A nanobody against the toxin HicA

The starting design was a nanobody modelled against the toxin HicA from Candidatus Paceibacterota. All structures and all effects of sequence changes were computed, not measured.

Target sequence: MTKRAKRVKKLSTSPENIRFEVLDAILLEHGFICRQPSSGSSHYIYYKKKKQITVPYKRPFIKEVYIKRVRELIEDEKK

Starting nanobody: QVQLVETGGGLVQAGGSLRLSCAASGSVSSVFSYGWFRQAPGKEREFVATIYRTGGSGYYADSVKGRFTISRDNGKNMVYLQMHSLKPEDTAIYYCAARPRGLSQSGGNDPYWGQGTQVTVSS

Predicted starting complex, target first:
């Protein structure tokens, strides 16, 4: 199993333990562009074509609901 | 405003090594991550590696993991990409990128990009 596949599999097997950096790297590798909408915002906006997700930054782990949404976005690309 | 200047590109034989440098200047204290991206002719720009202000050893695209290393020199505002075991498929223009927090009001905070440096790997 590739390192990329291991990181993506983590979104399913350990969604409660995903740090921002891990999620960010996964989205970047899948071709998303990251922006912040305003100064001081804790939100990170990821765009790819018609797909968009906003991820509120949180330490030590990102809220699970956003992990599940990213997983869905990536799975849709594989179709 | 952040300015990025890449250096260190060139022609190298397959199996060889290169070290790319990115000098960052301007409002660098606001940057939360630096990254390297590359674009081969006829292809979309693709992610290579990123490193964060929070530290760590960096994160890599699967195609370069184990061969490339991203690092920072905190005192000099330098970001490096050490490349080993280069392959013809690594041939591309390599761009340094910086992601600031909360700087620009125009259309949000887009990443800052350097002009790029050419890496050509011959077989």
């Amino acid at each position: 199993m590739t390192k990329r596949a291991k990181r993506v599999k983590k979104l399913s097997t350990s969604p409660e333990n995903i740090r921002f950096e891990v999620l960010d790297a996964i989205l970047l590798e899948h071709g998303f562009i990251c922006r912040q909408p305003s100064s001081g915002s804790s939100h990170y906006i990821y765009y790819k074509k018609k797909k968009q997700i906003t991820v509120p930054y949180k330490r030590p782990f990102i809220k699970e609901v956003y992990i599940k949404r990213v997983r869905e976005l990536i799975e849709d690309e594989k179709k | 405003q952040v300015q990025l200047v890449e250096t260190g590109g060139g022609l190298v034989q397959a199996g060889g090594s290169l070290r790319l440098s990115c000098a960052a200047s301007g409002s660098v204290s606001s940057v939360f991550s630096y990254g390297w991206f590359r674009q081969a002719p006829g292809k979309e720009r693709e992610f290579v590696a990123t490193i964060y202000r929070t530290g760590g050893s960096g994160y890599y695209a699967d195609s370069v993991k184990g061969r490339f290393t991203i690092s920072r020199d905190n005192g000099k505002n330098m970001v490096y990409l050490q490349m080993h075991s280069l392959k013809p498929e690594d041939t591309a223009i390599y761009y340094c990128a910086a992601r600031p927090r909360g700087l620009s009001q125009s259309g949000g905070n887009d990443p800052y990009w350097g002009q790029g440096t050419q890496v050509t790997v011959s077989s």

Residues are numbered sequentially along each chain, and belong to the nanobody unless marked as the target's. CDR2 lay along a target helix, where Y52 hydrogen-bonded to target D24 and Y59 rested on target E21, V22 and A25. Framework F47 covered target L28 and E29, and F32 in CDR1 met target F20 and Y44. In CDR3, R99 and D110 formed salt bridges with target D24 and R35, respectively.

The first candidate, G55S/G102P/S106N, had a better predicted interface than the start and was kept. The pose shifted, and S55 replaced T54 as a hydrogen-bond partner of target E21. Where G102 had only grazed the target, proline lay against target Y44 and Y57, a common pairing of its ring with aromatic faces. Residue 106 made no steady contact before or after. No single mutation could be credited.

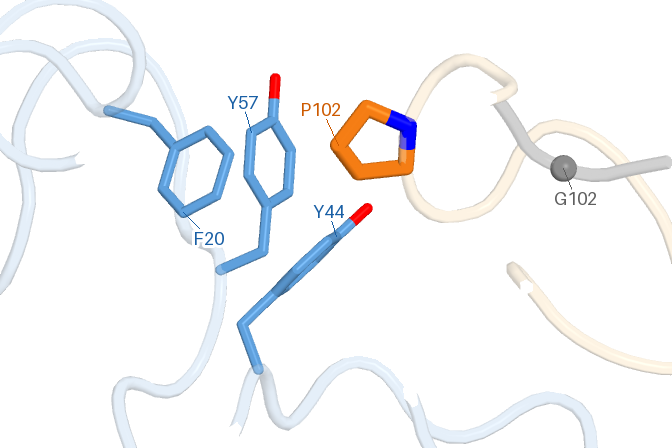
G102P near target F20, Y44 and Y57, with the old binder laid onto the new pose, the old residue gray, the new orange and the target's blue. The close-ups each come from a single predicted structure, whose polar contacts are dashed; some don't hold up in repeat predictions, and the text doesn't count them.

With F32W/Y52T/G107A, interaction was predicted to be less favorable than in the best design so far. In a shifted pose, W32 kept target F20 and exchanged target E21 for Y44, while A107 found no steady partner. T52 still touched target E21 but lost the tyrosine's hydrogen bonds to target D24 and A25, plausibly for lack of reach.

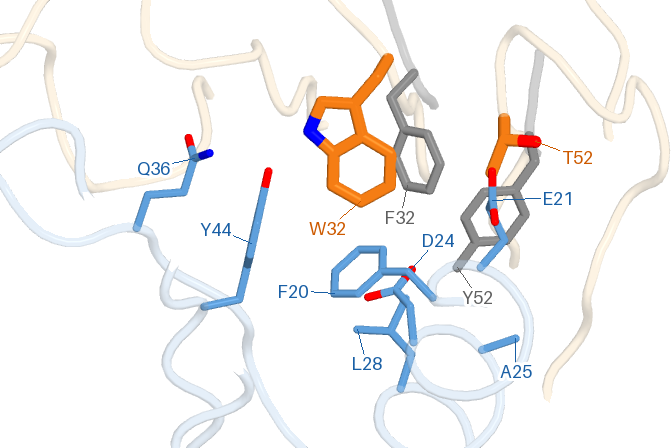
F32W and Y52T near target F20, E21, D24 and Y44.

L103T had essentially no effect on predicted binding and was not kept. The leucine had only brushed target G40 and S42, and threonine made no steady contact, so there was apparently little to lose.

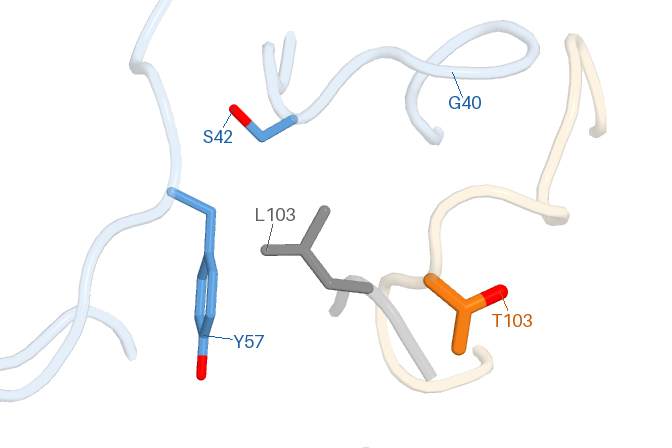
L103T near target G40, S42 and Y57.

The Y52D/Y59A candidate lost much of its predicted binding strength. Both CDR2 tyrosines had lain against the target helix, and without them the nanobody could not be placed reliably. Lost aromatic surface and a new negative charge near target E21 and D24 were both possible causes.

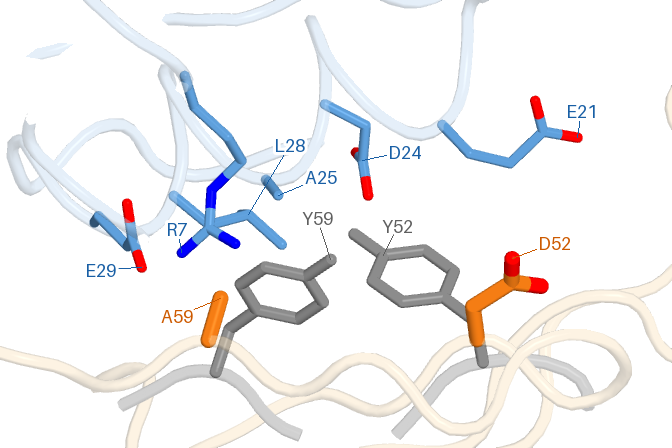
Y52D and Y59A near target R7, E21, D24 and A25.

F32N gave a worse predicted interface than the best design so far. Phenylalanine had rested on target F20 and E21, whereas the smaller, polar asparagine held neither, and Y52 lost its contacts with target A25. This suggested a need for a nonpolar ring beside target F20.

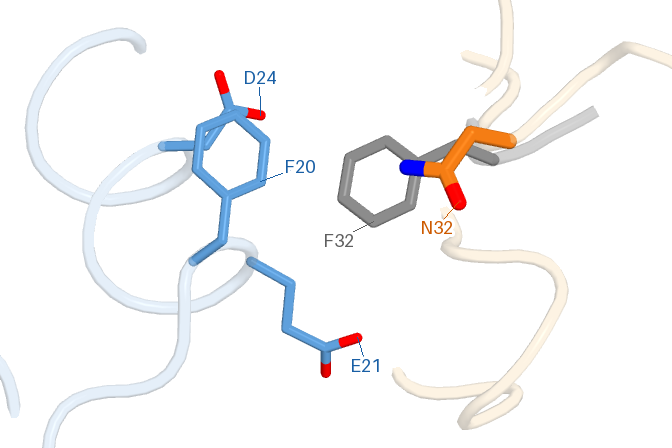
F32N near target F20, E21 and D24.

With P100L/P102L/N109Y, interaction was predicted to be disfavored. The pose shifted, and the backbones of L100 and Y109 bonded to target Q36, as that of N109 had done. L102, however, gave up the proline's hold on target Y44 and Y57, a plausible cost.

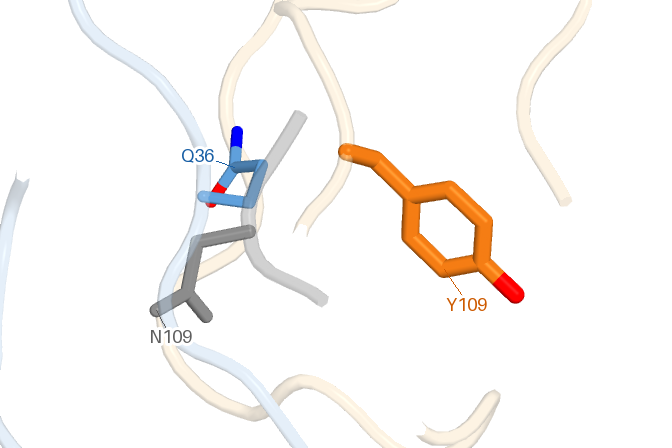
N109Y near target Q36, with the old binder laid onto the new pose.

P100L alone had a favorable effect on predicted binding and was carried forward. P100 had scarcely met target Q36 and Y44. In the shifted pose, L100 bonded to both through its backbone and leaned on target Q36. Replacing proline frees a backbone NH and relaxes the chain, which may have allowed this fit. The preceding loss therefore probably involved P102L, N109Y or both.

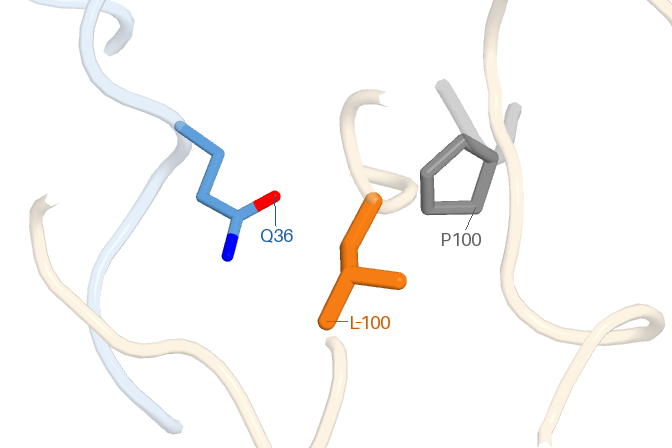
P100L near target Q36.

D110E kept about the predicted strength of the best design so far and was not adopted. Glutamate preserved the salt bridge to target R35, though the backbone bond to target Q36 disappeared. The charge pair seemed to tolerate either length.

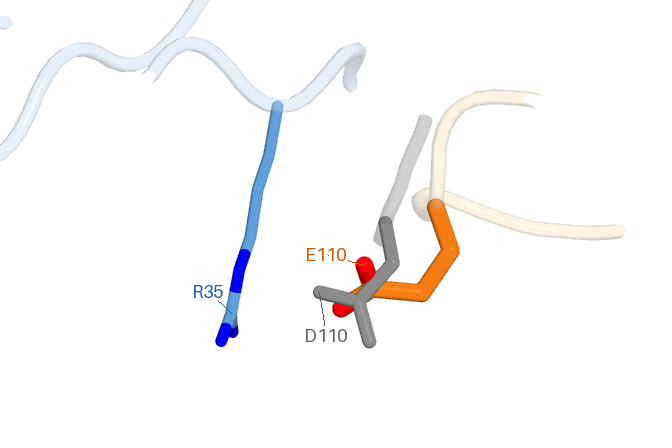
D110E near target R35.

R99K improved the predicted interface and was kept. Lysine retained the salt bridge to target D24 and the contact with target C34, and also lay against target D24 and Y44. Its slimmer tip may have fitted better than arginine's broad one. Elsewhere, Y52 and Y59 gained hydrogen bonds and D62 a salt bridge to target R4, while F32 left target Y44 and Y57.

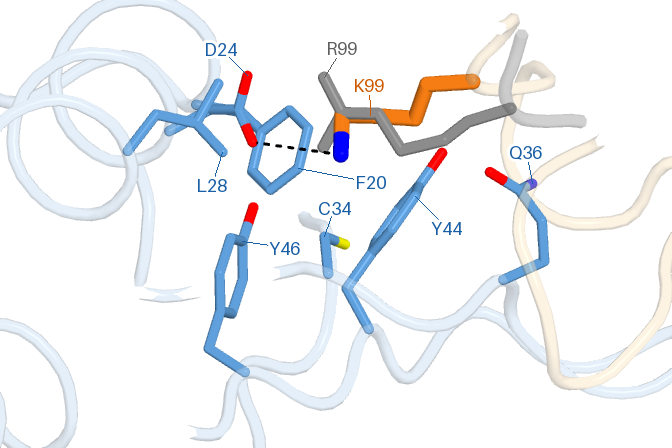
R99K near target F20, D24, C34 and Y44.

With Y52T/Q105Y/N109D, interaction was predicted to be strongly disfavored. T52 again lost target D24 and A25, and both S55 and Y59 lost hydrogen bonds to target E21. Residues 105 and 109 gave up only marginal contacts. Y52T was thus the likeliest cause, although it was never tested alone.

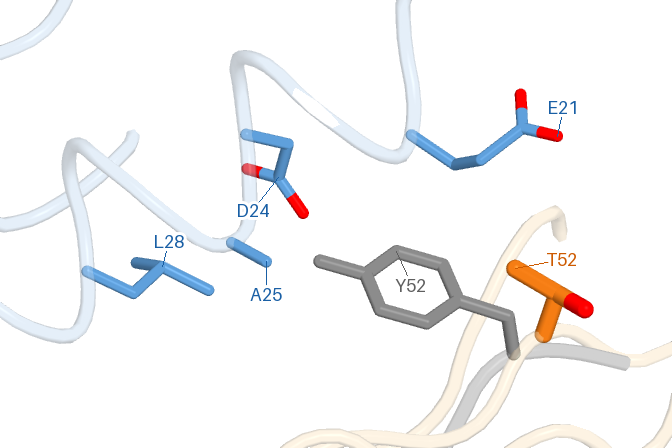
Y52T near target E21, D24, A25 and L28.

L103M/Q105I had a neutral effect on predicted binding and was set aside. L103 by now lay along target G40, S41 and S42, with a backbone bond to the middle residue, and methionine lost these contacts. Isoleucine, replacing a loosely engaged glutamine, settled on target Q36 and P37, perhaps compensating.

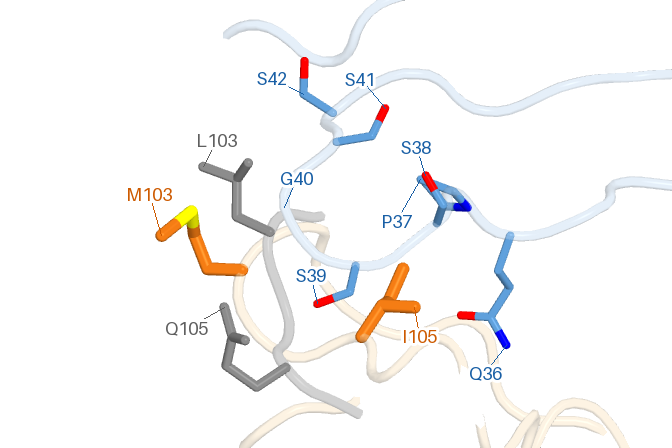
L103M and Q105I near target Q36 through S42.

The R53V/P111N candidate gained predicted strength and became the best design so far. P111 had only skimmed the target strand, whereas N111 rested on target R35. K99 also reached target F20, while L100 stopped leaning on target Q36. Residue 53 had no steady contact in either form, so the contacts pointed toward P111N without excluding an indirect effect of R53V.

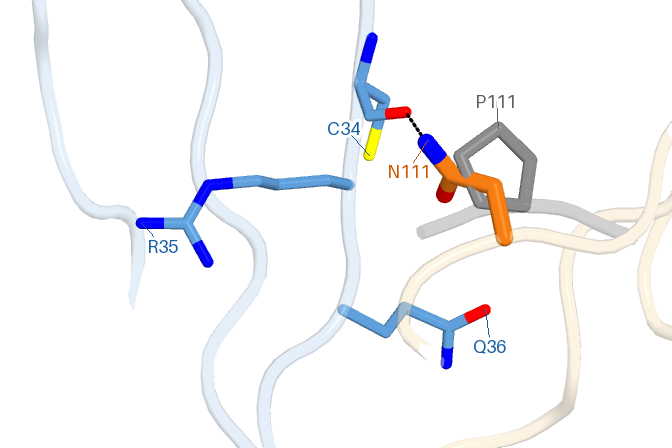
P111N near target C34, R35 and Q36.

The predicted interface for N106R was about equal to that of the best design so far, and asparagine stayed. N106 had come to hydrogen-bond with target P37 and S39, while arginine only grazed the latter. Either those bonds added little, or new contacts between Q105 and target Q36 offset their loss.

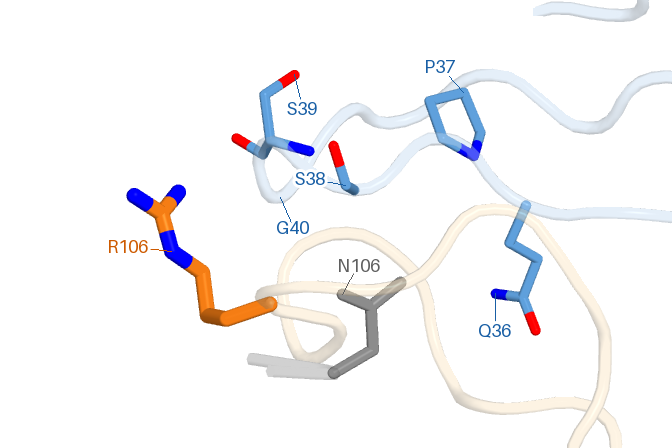
N106R near target Q36 through G40.

With Y59R/L100N/R101S, interaction was predicted to be far less favorable. Residue 59 left target R7, E21 and A25 to form a salt bridge with target D24, possibly competing with K99, which lost packing there. N100 lacked the leucine's backbone bonds to target Q36 and Y44, while S101 gained contact with target Y57. The new contacts evidently did not repay the losses.

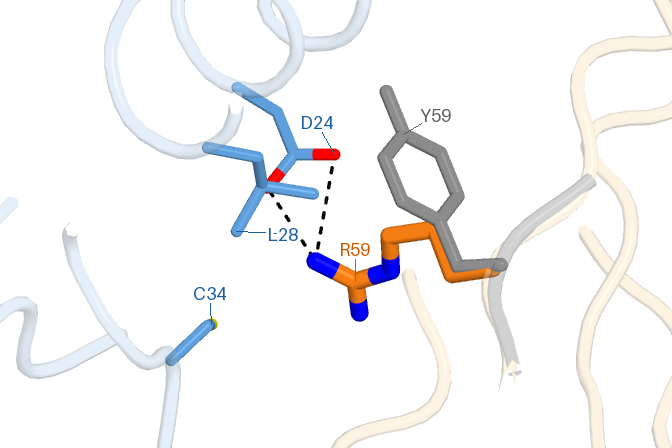
Y59R near target D24, L28 and C34, with the old binder laid onto the new pose.

R101Y/N106I had no appreciable effect on predicted binding and was not kept. Y101 rested on target Y57, where arginine had made only glancing contacts with the target. Isoleucine lost the asparagine's bonds to the target loop, and L103 its bond to target S41. The changes may have balanced, or each mattered little.

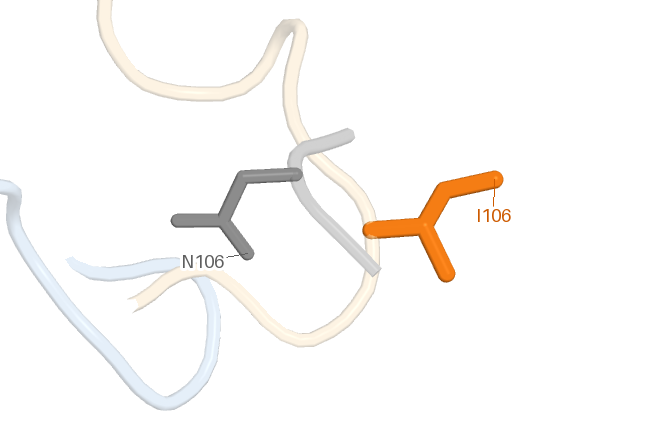
N106I, with the old binder laid onto the new pose and no target residue close enough to draw.

The P102E/N106V candidate lost predicted strength. E102 kept target S42 and made a backbone bond to target Y44, but no longer lay against target Y44 and Y57. V106 lost the asparagine's hydrogen bonds. Since other replacements at 106 had been tolerated, removal of the proline was the likelier cause.

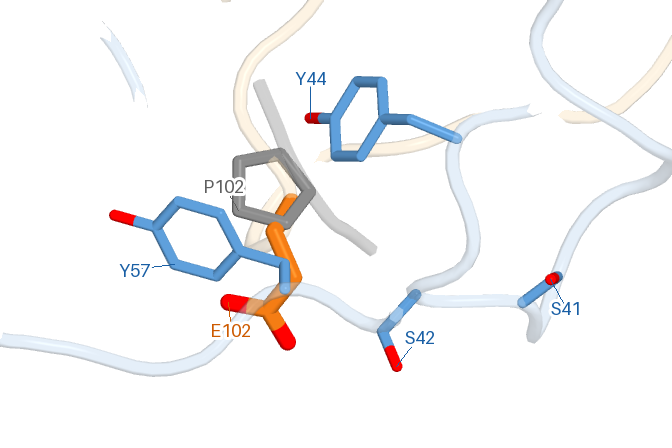
P102E near target S41, S42, Y44 and Y57.

F32R gave a far worse predicted interface. Arginine left target F20 and E21 and hydrogen-bonded to target Y44 and Y57, while P102 lost target Y57 and Y52 lost target A25. As with F32N, a polar side chain seemed unable to replace the ring.

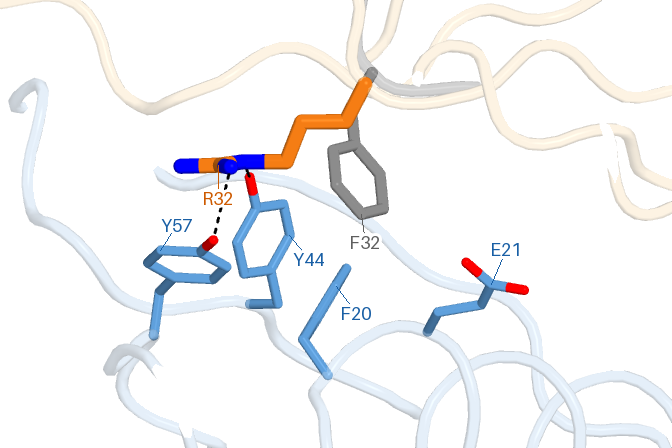
F32R near target F20, E21, Y44 and Y57.

With Y52R, interaction was predicted to be strongly disfavored. Tyrosine had supplied packing and hydrogen bonds across target E21, D24 and A25, and the arginine variant had no reliable placement. Although this patch was acidic, positive charge apparently could not substitute for the tyrosine's shape and hydroxyl.

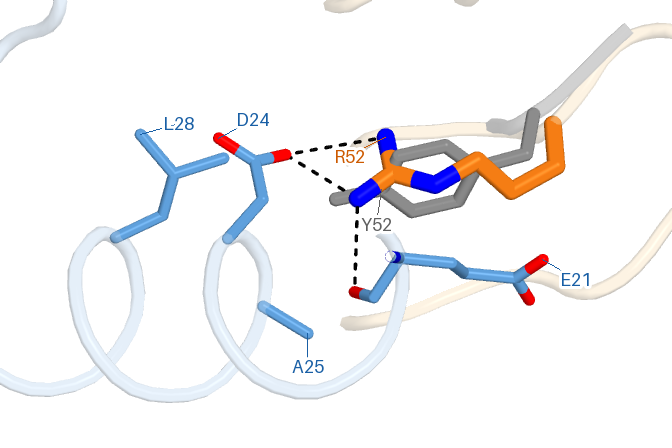
Y52R near target E21, D24, A25 and L28.

The best design overall carried R53V/G55S/R99K/P100L/G102P/S106N/P111N. Its interface was modelled with confidence, and its predicted binding was far better than that of the start.

Final nanobody: QVQLVETGGGLVQAGGSLRLSCAASGSVSSVFSYGWFRQAPGKEREFVATIYVTSGSGYYADSVKGRFTISRDNGKNMVYLQMHSLKPEDTAIYYCAAKLRPLSQNGGNDNYWGQGTQVTVSS

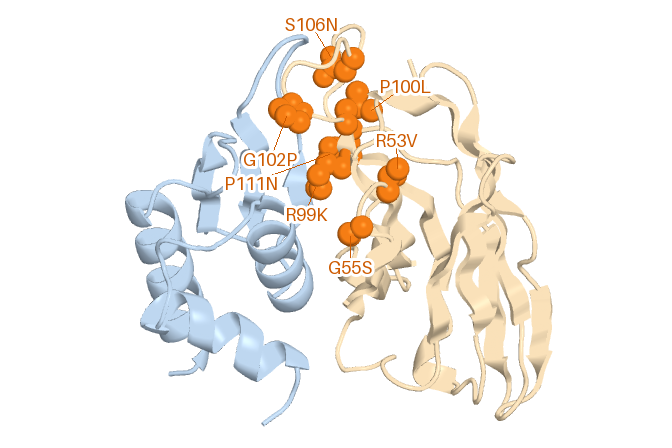
The final complex, with the target pale blue, the nanobody pale orange and side chains that differ from the start as orange spheres.

The predictions favored aromatic side chains along the target helix: F32 against target F20, Y52 across target E21, D24 and A25, and probably Y59, which was only changed in combination. F47 covered target L28 but was never varied. In CDR3 they favored lysine at 99 for target D24, leucine at 100 with its backbone bonded to target Q36 and Y44, and probably proline at 102 against target Y44 and Y57. S55 and N111 added contacts of uncertain individual worth, while positions 103, 106 and 110 tolerated some change. The predictions argued against polar residues at 32, replacing Y52 or P102, and trading a fitted ring for a positive charge merely because the target surface was acidic.